# Reading a minibinder's interface with an ascorbate-specific EIIA protein

The target was the ascorbate-specific PTS system EIIA component from Helcococcus, possibly just one domain of it.

Target sequence: MDITKIIKKENISIIDKKLNWKEAIRLAASPLVEQGYVEKRYPEEIIKNTLEFGPYYILVEDVAFLHVRPEQGVISDQIGILLNKIPVSFSKGDKSKDVKLFITFAAECSENHLEIMQLLAEILGDEDKIKSLLDSVDENEIYNLITNF

Starting minibinder, 81 residues: QDELEEAIEEILEEEDDPLTLIKKAAKLLAKQNPKFASILENSQKKSEKEQKGLGRVIQALHKRKIPSEKIYNFLKGYFKQ

The predicted pose of the binder on its target:
Amino acid sequence: MDITKIIKKENISIIDKKLNWKEAIRLAASPLVEQGYVEKRYPEEIIKNTLEFGPYYILVEDVAFLHVRPEQGVISDQIGILLNKIPVSFSKGDKSKDVKLFITFAAECSENHLEIMQLLAEILGDEDKIKSLLDSVDENEIYNLITNF
Amino acid sequence: QDELEEAIEEILEEEDDPLTLIKKAAKLLAKQNPKFASILENSQKKSEKEQKGLGRVIQALHKRKIPSEKIYNFLKGYFKQ
Repeated sequence: MDITKIIKKENISIIDKKLNWKEAIRLAASPLVEQGYVEKRYPEEIIKNTLEFGPYYILVEDVAFLHVRPEQGVISDQIGILLNKIPVSFSKGDKSKDVKLFITFAAECSENHLEIMQLLAEILGDEDKIKSLLDSVDENEIYNLITNF
Repeated sequence: QDELEEAIEEILEEEDDPLTLIKKAAKLLAKQNPKFASILENSQKKSEKEQKGLGRVIQALHKRKIPSEKIYNFLKGYFKQ
């Protein structure tokens, strides 16, 4: 899989802001909306899914894998990354649902969804890479960590 | 429920083929709760390549010792979309 075709350095941001989880989802998705990879409704569909199903995409501490089905506002394949140095709470009283790293992915079709899911499996299987991503202070470092397994 | 989590764990341990694994997991989820009746319908809409990829994701989570409860909740949310 050539990840460099679906992730760009300009879609990687590091911030230090206190946000609620809805604000964080909107901000994490905003580069993809602004550049036309997803429709304006895309972050609202993620929020709807979270309200209905809970934050099921928080599989490891500090990391969220934001997504929706292609028909829910995906225009073309892209990954966006937002690292917030201030943790975002998804559930009061449950710190295991706090998130710093938002990996937002949009897949145009089912086959591309598979390639993105394989990347997620590789990231989830590498605790050292997750630690390096969370500790990053440079968007280029994040880009290199994601594109060089 | 613990019974569903144990059943998912058993499927993860028994099935090496990710496509077979995810099809069994989808049937288990749809069978156990009417709230998730759409789970089987949604799984049938997904291509075999997407289902195989999802099976590989949950295999990777299992190998990393992610609790089966989290894998169950992920699949539940993923298939309900």

The target site combined a hydrophobic stretch (F53, Y56, L59, L114, M117, A121, L124) with polar neighbors such as N49, R69, E111 and H113. The binder met it mainly through helices 4 and 5 and its terminal Q81. All structures and outcomes here came from computational prediction, and none was measured.

## 1. L19R + K70R

Predicted binding after L19R + K70R was stronger. Binder position 19 made no lasting target contact either way. In helix 5, K70 had only grazed target L59, whereas R70 hydrogen-bonded to the backbone of target I58 and S96. Arginine's broad, donor-rich tip suits exposed backbone carbonyls, making it the likelier contributor. Both changes were kept.

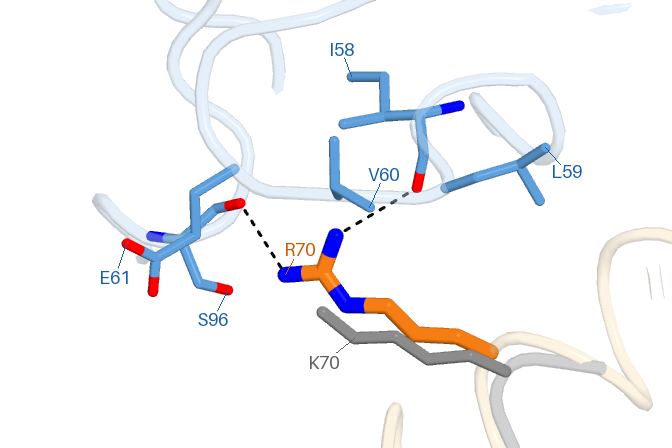
K70R beside target I58, L59 and S96, with the old side chain gray, the new one orange and target residues blue. Only one of the repeated predictions is pictured each time, with dashes for its possible hydrogen bonds; a bond that most other predictions lack is treated as absent in the text.

## 2. R64Y + Y78R

Compared with the running best, R64Y + Y78R was strongly negative for predicted binding. Binder R64, in helix 4, had bonded to target L124's backbone and paired with E127, while binder Y78, in helix 5, had rested against target H67 and H113. The variant could not be placed reliably, leaving unclear which exchange mattered.

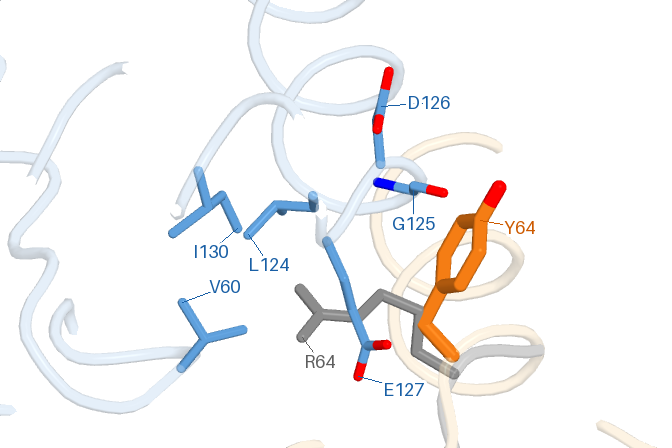
R64Y near target L124, G125 and E127, with the variant overlaid on the earlier pose.

## 3. E50Y + R64N

With E50Y + R64N, the binder was predicted to underperform the running best. In helix 4, E50 gave up its hydrogen bond to target H113, and the tyrosine lay against target S110 and L114. The short binder N64 touched only target G125, losing arginine's backbone bond and salt bridge. New packing elsewhere apparently did not repay these losses.

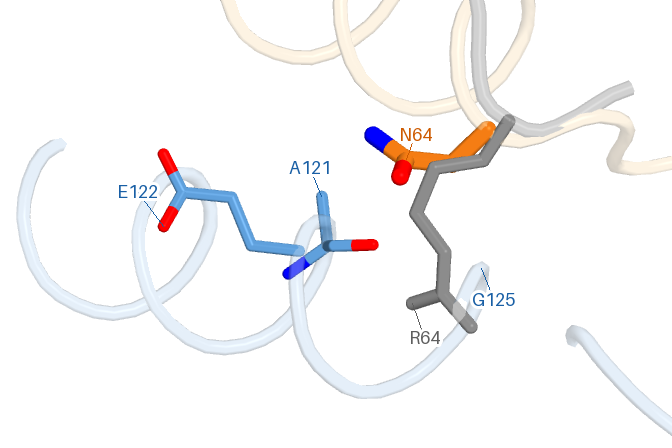
R64N near target A121, E122 and G125, with the old binder overlaid on the new pose.

## 4. I66M + Q81E

Modelled binding after I66M + Q81E was worse than that of the running best. The binder's loop residue I66 had touched target V60, and its Q81 had hydrogen-bonded to target Y56 and R69. Glutamate adds charge and lacks glutamine's side-chain donor, but no dependable pose emerged to show whether that mattered.

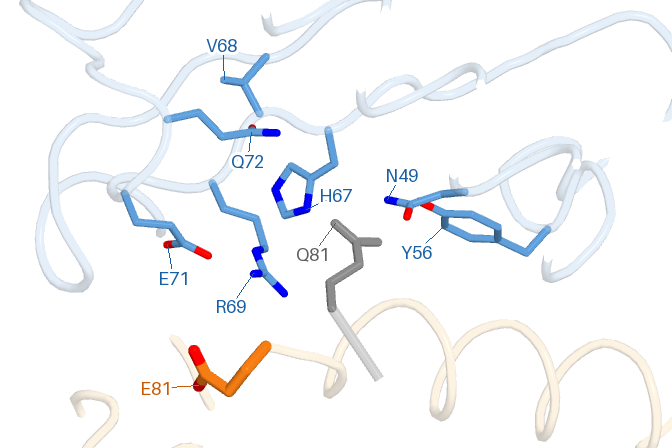
Q81E among target N49, Y56, H67 and R69.

## 5. F74Y + K80R

F74Y + K80R strengthened predicted binding. In helix 5, Y74 retained phenylalanine's packing against target Y56 and L59, reached M117, and hydrogen-bonded to H113. Tyrosine plausibly suited this boundary between greasy and polar surface. Binder R80 lay against target F53, as lysine had. The pose shifted, and binder E50 let go of target H113. Both changes were carried forward.

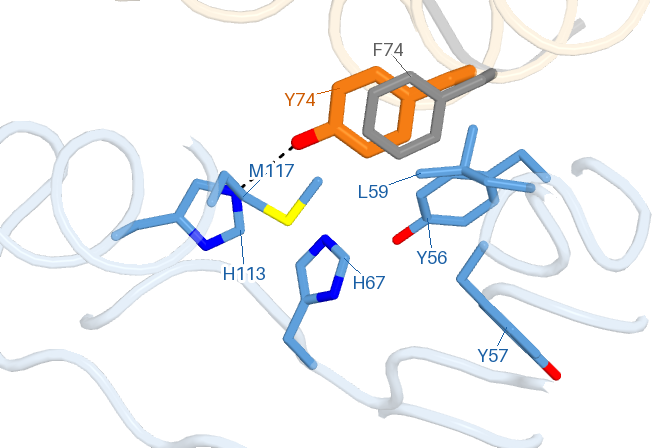
F74Y beside target Y56, L59, H113 and M117.

## 6. V57Q + R70F

The computed outcome of V57Q + R70F was sharply negative relative to the running best, with no trustworthy pose. Binder V57, in helix 4, had nestled against target L114, M117 and Q118, and glutamine brought a polar group to that largely nonpolar spot. Binder F70 could not supply arginine's backbone hydrogen bonds. Either could explain the result.

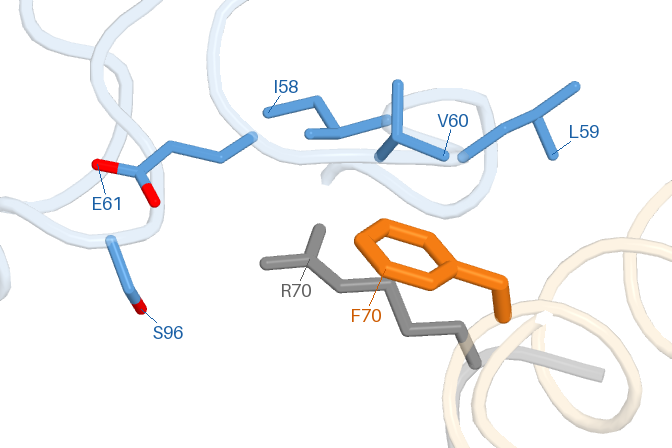
R70F beside target I58, L59, V60 and S96.

## 7. E50R + Q81M

The E50R + Q81M variant fell short of the running best in the prediction. The pose moved, and binder R50 traded glutamate's bond to target S110 for a salt bridge with E71, close to the like charge of target R69. Binder M81 merely brushed target F53, without glutamine's hydrogen bonds. Helix 4 gained salt bridges but lost packing, apparently a poor exchange.

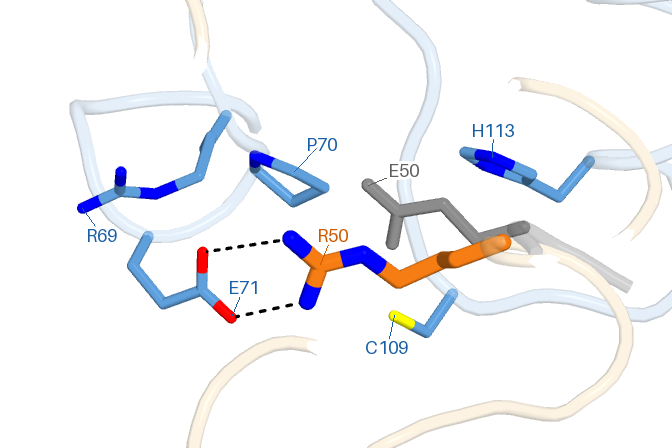
E50R near target R69, E71 and H113, with the old binder overlaid on the new pose.

## 8. V57W + R64L

Expected binding after V57W + R64L was poorer than that of the running best. Binder W57 contacted target L59, M117 and A121, abandoning L114 and Q118. Binder L64 lacked the salt bridge arginine now made with target E122. Binder Y74 also switched its hydrogen bond from target H113 to H67, suggesting that the bulky tryptophan disturbed its surroundings.

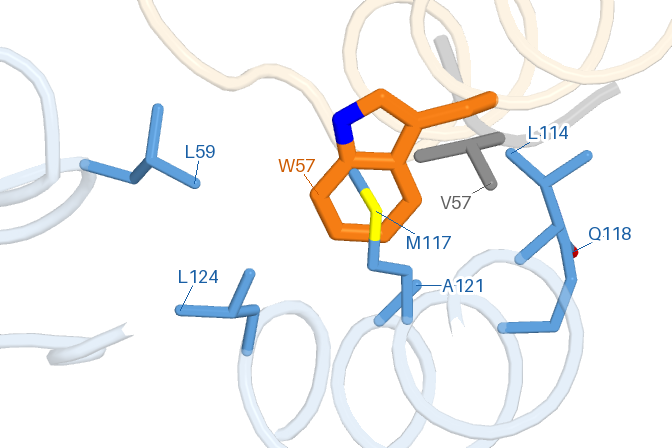
V57W among target L59, L114, M117 and A121.

## 9. R56G + A60P

Binding after R56G + A60P was predicted to be much weaker. The original helix 4 residues had only skimmed target Q118 and A121, so little direct contact was at stake, though binder L61 lost target L59 and binder Y74 lost target Y56. Glycine loosens helices and proline interrupts their backbone hydrogen bonding, so the damage was probably structural.

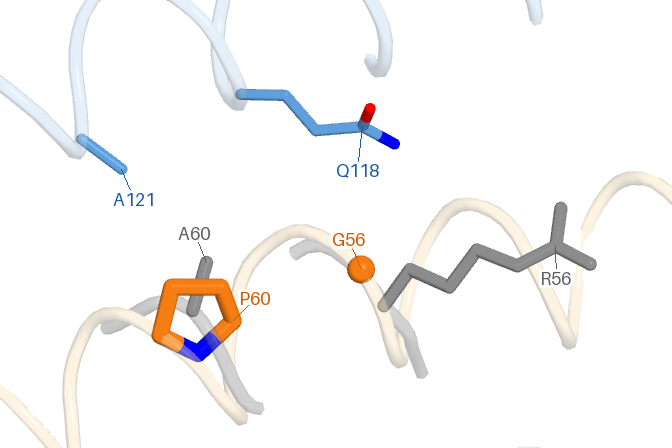
R56G + A60P opposite target Q118 and A121.

## 10. G53V + N73M

Against the running best, G53V + N73M came out negative for computed binding. Binder V53 (helix 4) and M73 (helix 5) stayed at the fringe, near target L114 and Y56 respectively. The added hydrophobic bulk found no firm packing, while binder Y74 lost its bond to target H113, possibly part of the cost.

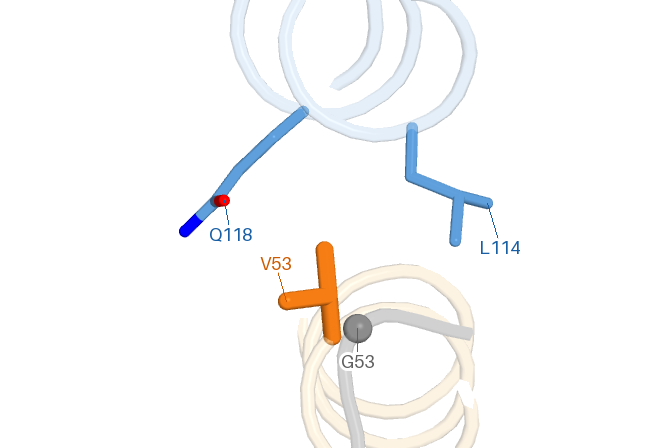
G53V near target L114 and Q118.

## 11. E50V + Y74F

With E50V + Y74F, the modelled binder greatly underperformed the running best. Binder V50 touched target L114 but could not hydrogen-bond to S110. Binder F74 kept target L59 and M117, losing Y56 and the H113 bond. This agreed with variant 5 in favoring tyrosine, though neither variant tested it alone.

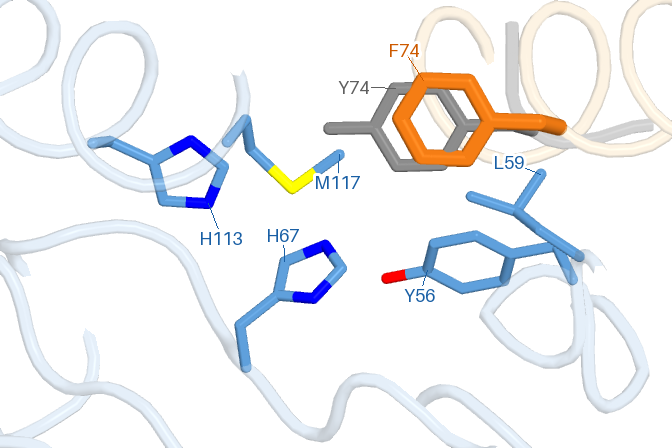
Y74F beside target Y56, L59, H113 and M117.

## 12. R64A + G77A

Predicted binding after R64A + G77A was better than that of the running best. Binder A64 surrendered the salt bridge to target E122 and made only glancing contacts. In helix 5, G77 had hardly reached target Y56, but alanine's methyl settled against both F53 and Y56. Filling that gap while steadying the helix may have outweighed the lost charge pair. Both changes were retained.

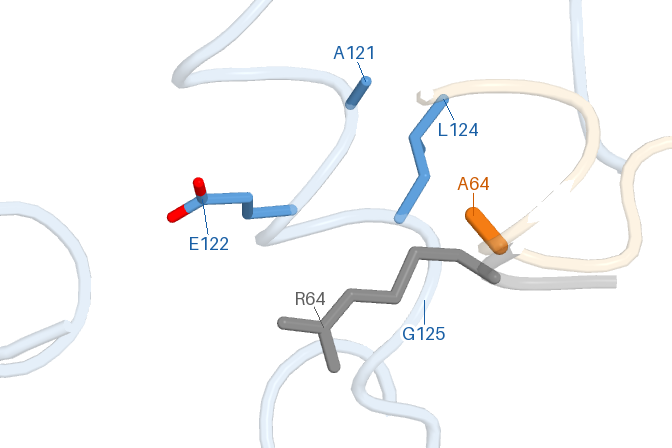
R64A near target A121, E122, L124 and G125.

## 13. K49Y + V57M + R70F + R80V

K49Y + V57M + R70F + R80V left predicted binding far weaker, and no convincing pose was found. The changes removed binder K49's salt bridge to target E111 and binder R70's hydrogen bonds, and altered side chains facing target M117 and F53. Blame could not be apportioned, although R70F had now featured in both this result and that of variant 6.

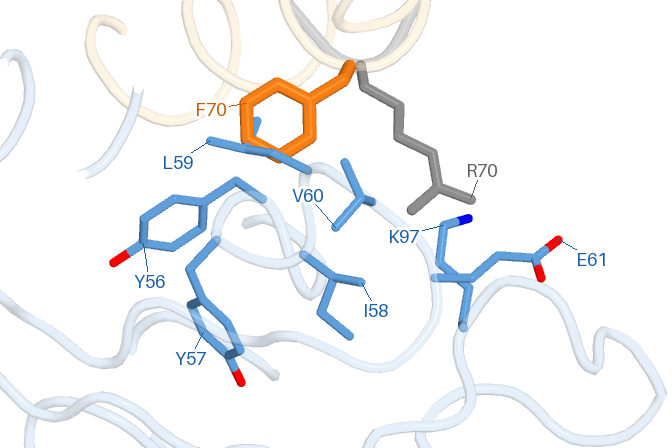
R70F near target I58, L59 and V60, with the variant overlaid on the earlier pose.

## 14. V57I + Y78F

The computed effect of V57I + Y78F was heavily negative relative to the running best. Both new side chains kept their predecessors' partners, including target L114. Elsewhere, binder L61 lost target A121 and binder Q81 lost its bond to target N49. These modest differences did not explain so large a drop.

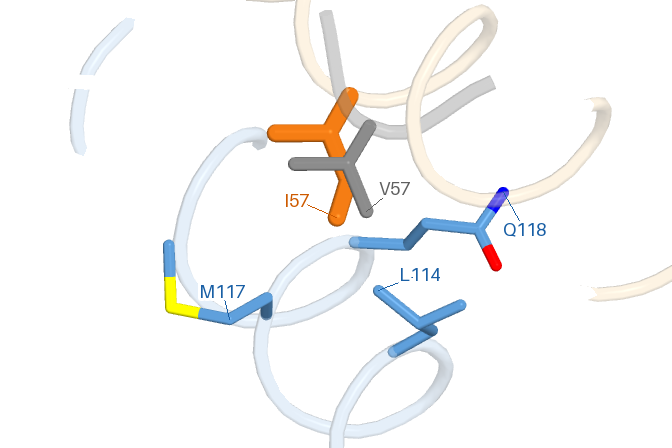
V57I against target L114, M117 and Q118.

## 15. K49H + R56Q + I66F + Q81M

With K49H + R56Q + I66F + Q81M, the binder was predicted to perform about like the running best. Binder H49 lost the salt bridge to target E111, and Q56 remained peripheral. Binder F66 extended to target V60 and F65, while M81 exchanged a hydrogen bond for wider packing on target N49, F53, Y56 and R69. Gains and losses may have cancelled, and nothing was carried forward.

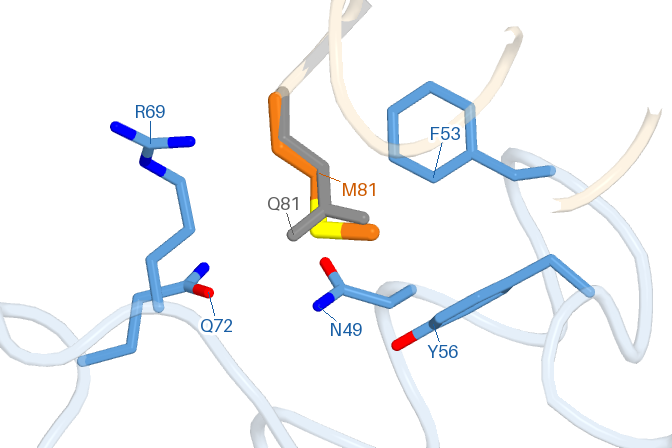
Q81M among target N49, F53, Y56 and R69.

## 16. E9L + K35E + L40V + I66V

Modelled binding after E9L + K35E + L40V + I66V surpassed that of the running best. The first three positions had no persistent target contact. Binder V66 kept target L59 but released L124, which binder A64 now packed against, and binder Q81 gained a hydrogen bond to target R69. The smaller valine may have allowed closer seating, though the distant changes could also have contributed. All four were kept.

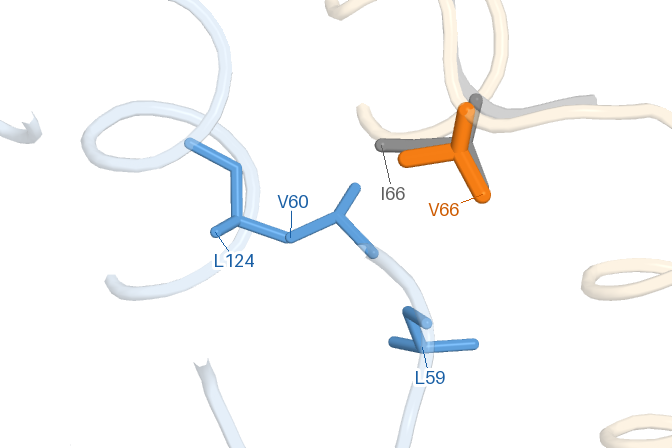
I66V beside target L59, V60 and L124.

## What this target wants from a binder

Variant 16 was the overall best, with a confidently modelled interface and far stronger predicted binding than the starting design.

Final sequence: QDELEEAILEILEEEDDPRTLIKKAAKLLAKQNPEFASIVENSQKKSEKEQKGLGRVIQALHKAKVPSERIYNYLKAYFRQ

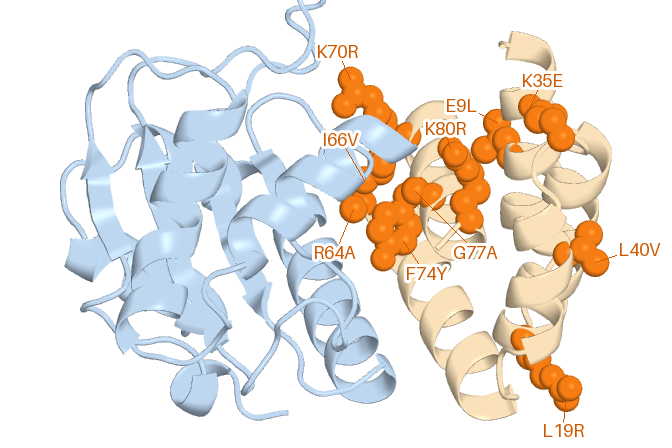
The final complex, with the target pale blue, the binder pale orange and side chains that differ from the start shown as orange spheres.

Since changes always came in groups, individual preferences remain inferences. On helix 4 and the following loop, the predictions favor aliphatic packing: binder L54, V57 and L61 against target L114, M117, L59 and A121, with compact A64 and V66 alongside. Every variant replacing V57 fared worse, even with isoleucine.

On helix 5, they favor arginine at 70 to bond with the backbone of target I58 and S96, and tyrosine at 74 against target Y56, L59 and M117, although its H113 bond was not evident in the final model. Binder A77 and R80 cover target F53, and binder Y78 meets target L114. Terminal glutamine suits target N49 and R69, though methionine was tolerated in one combination.

The predictions argue against an aromatic at binder position 70, replacing binder E50, putting glycine and proline into helix 4, and adding bulk that finds nothing to pack against.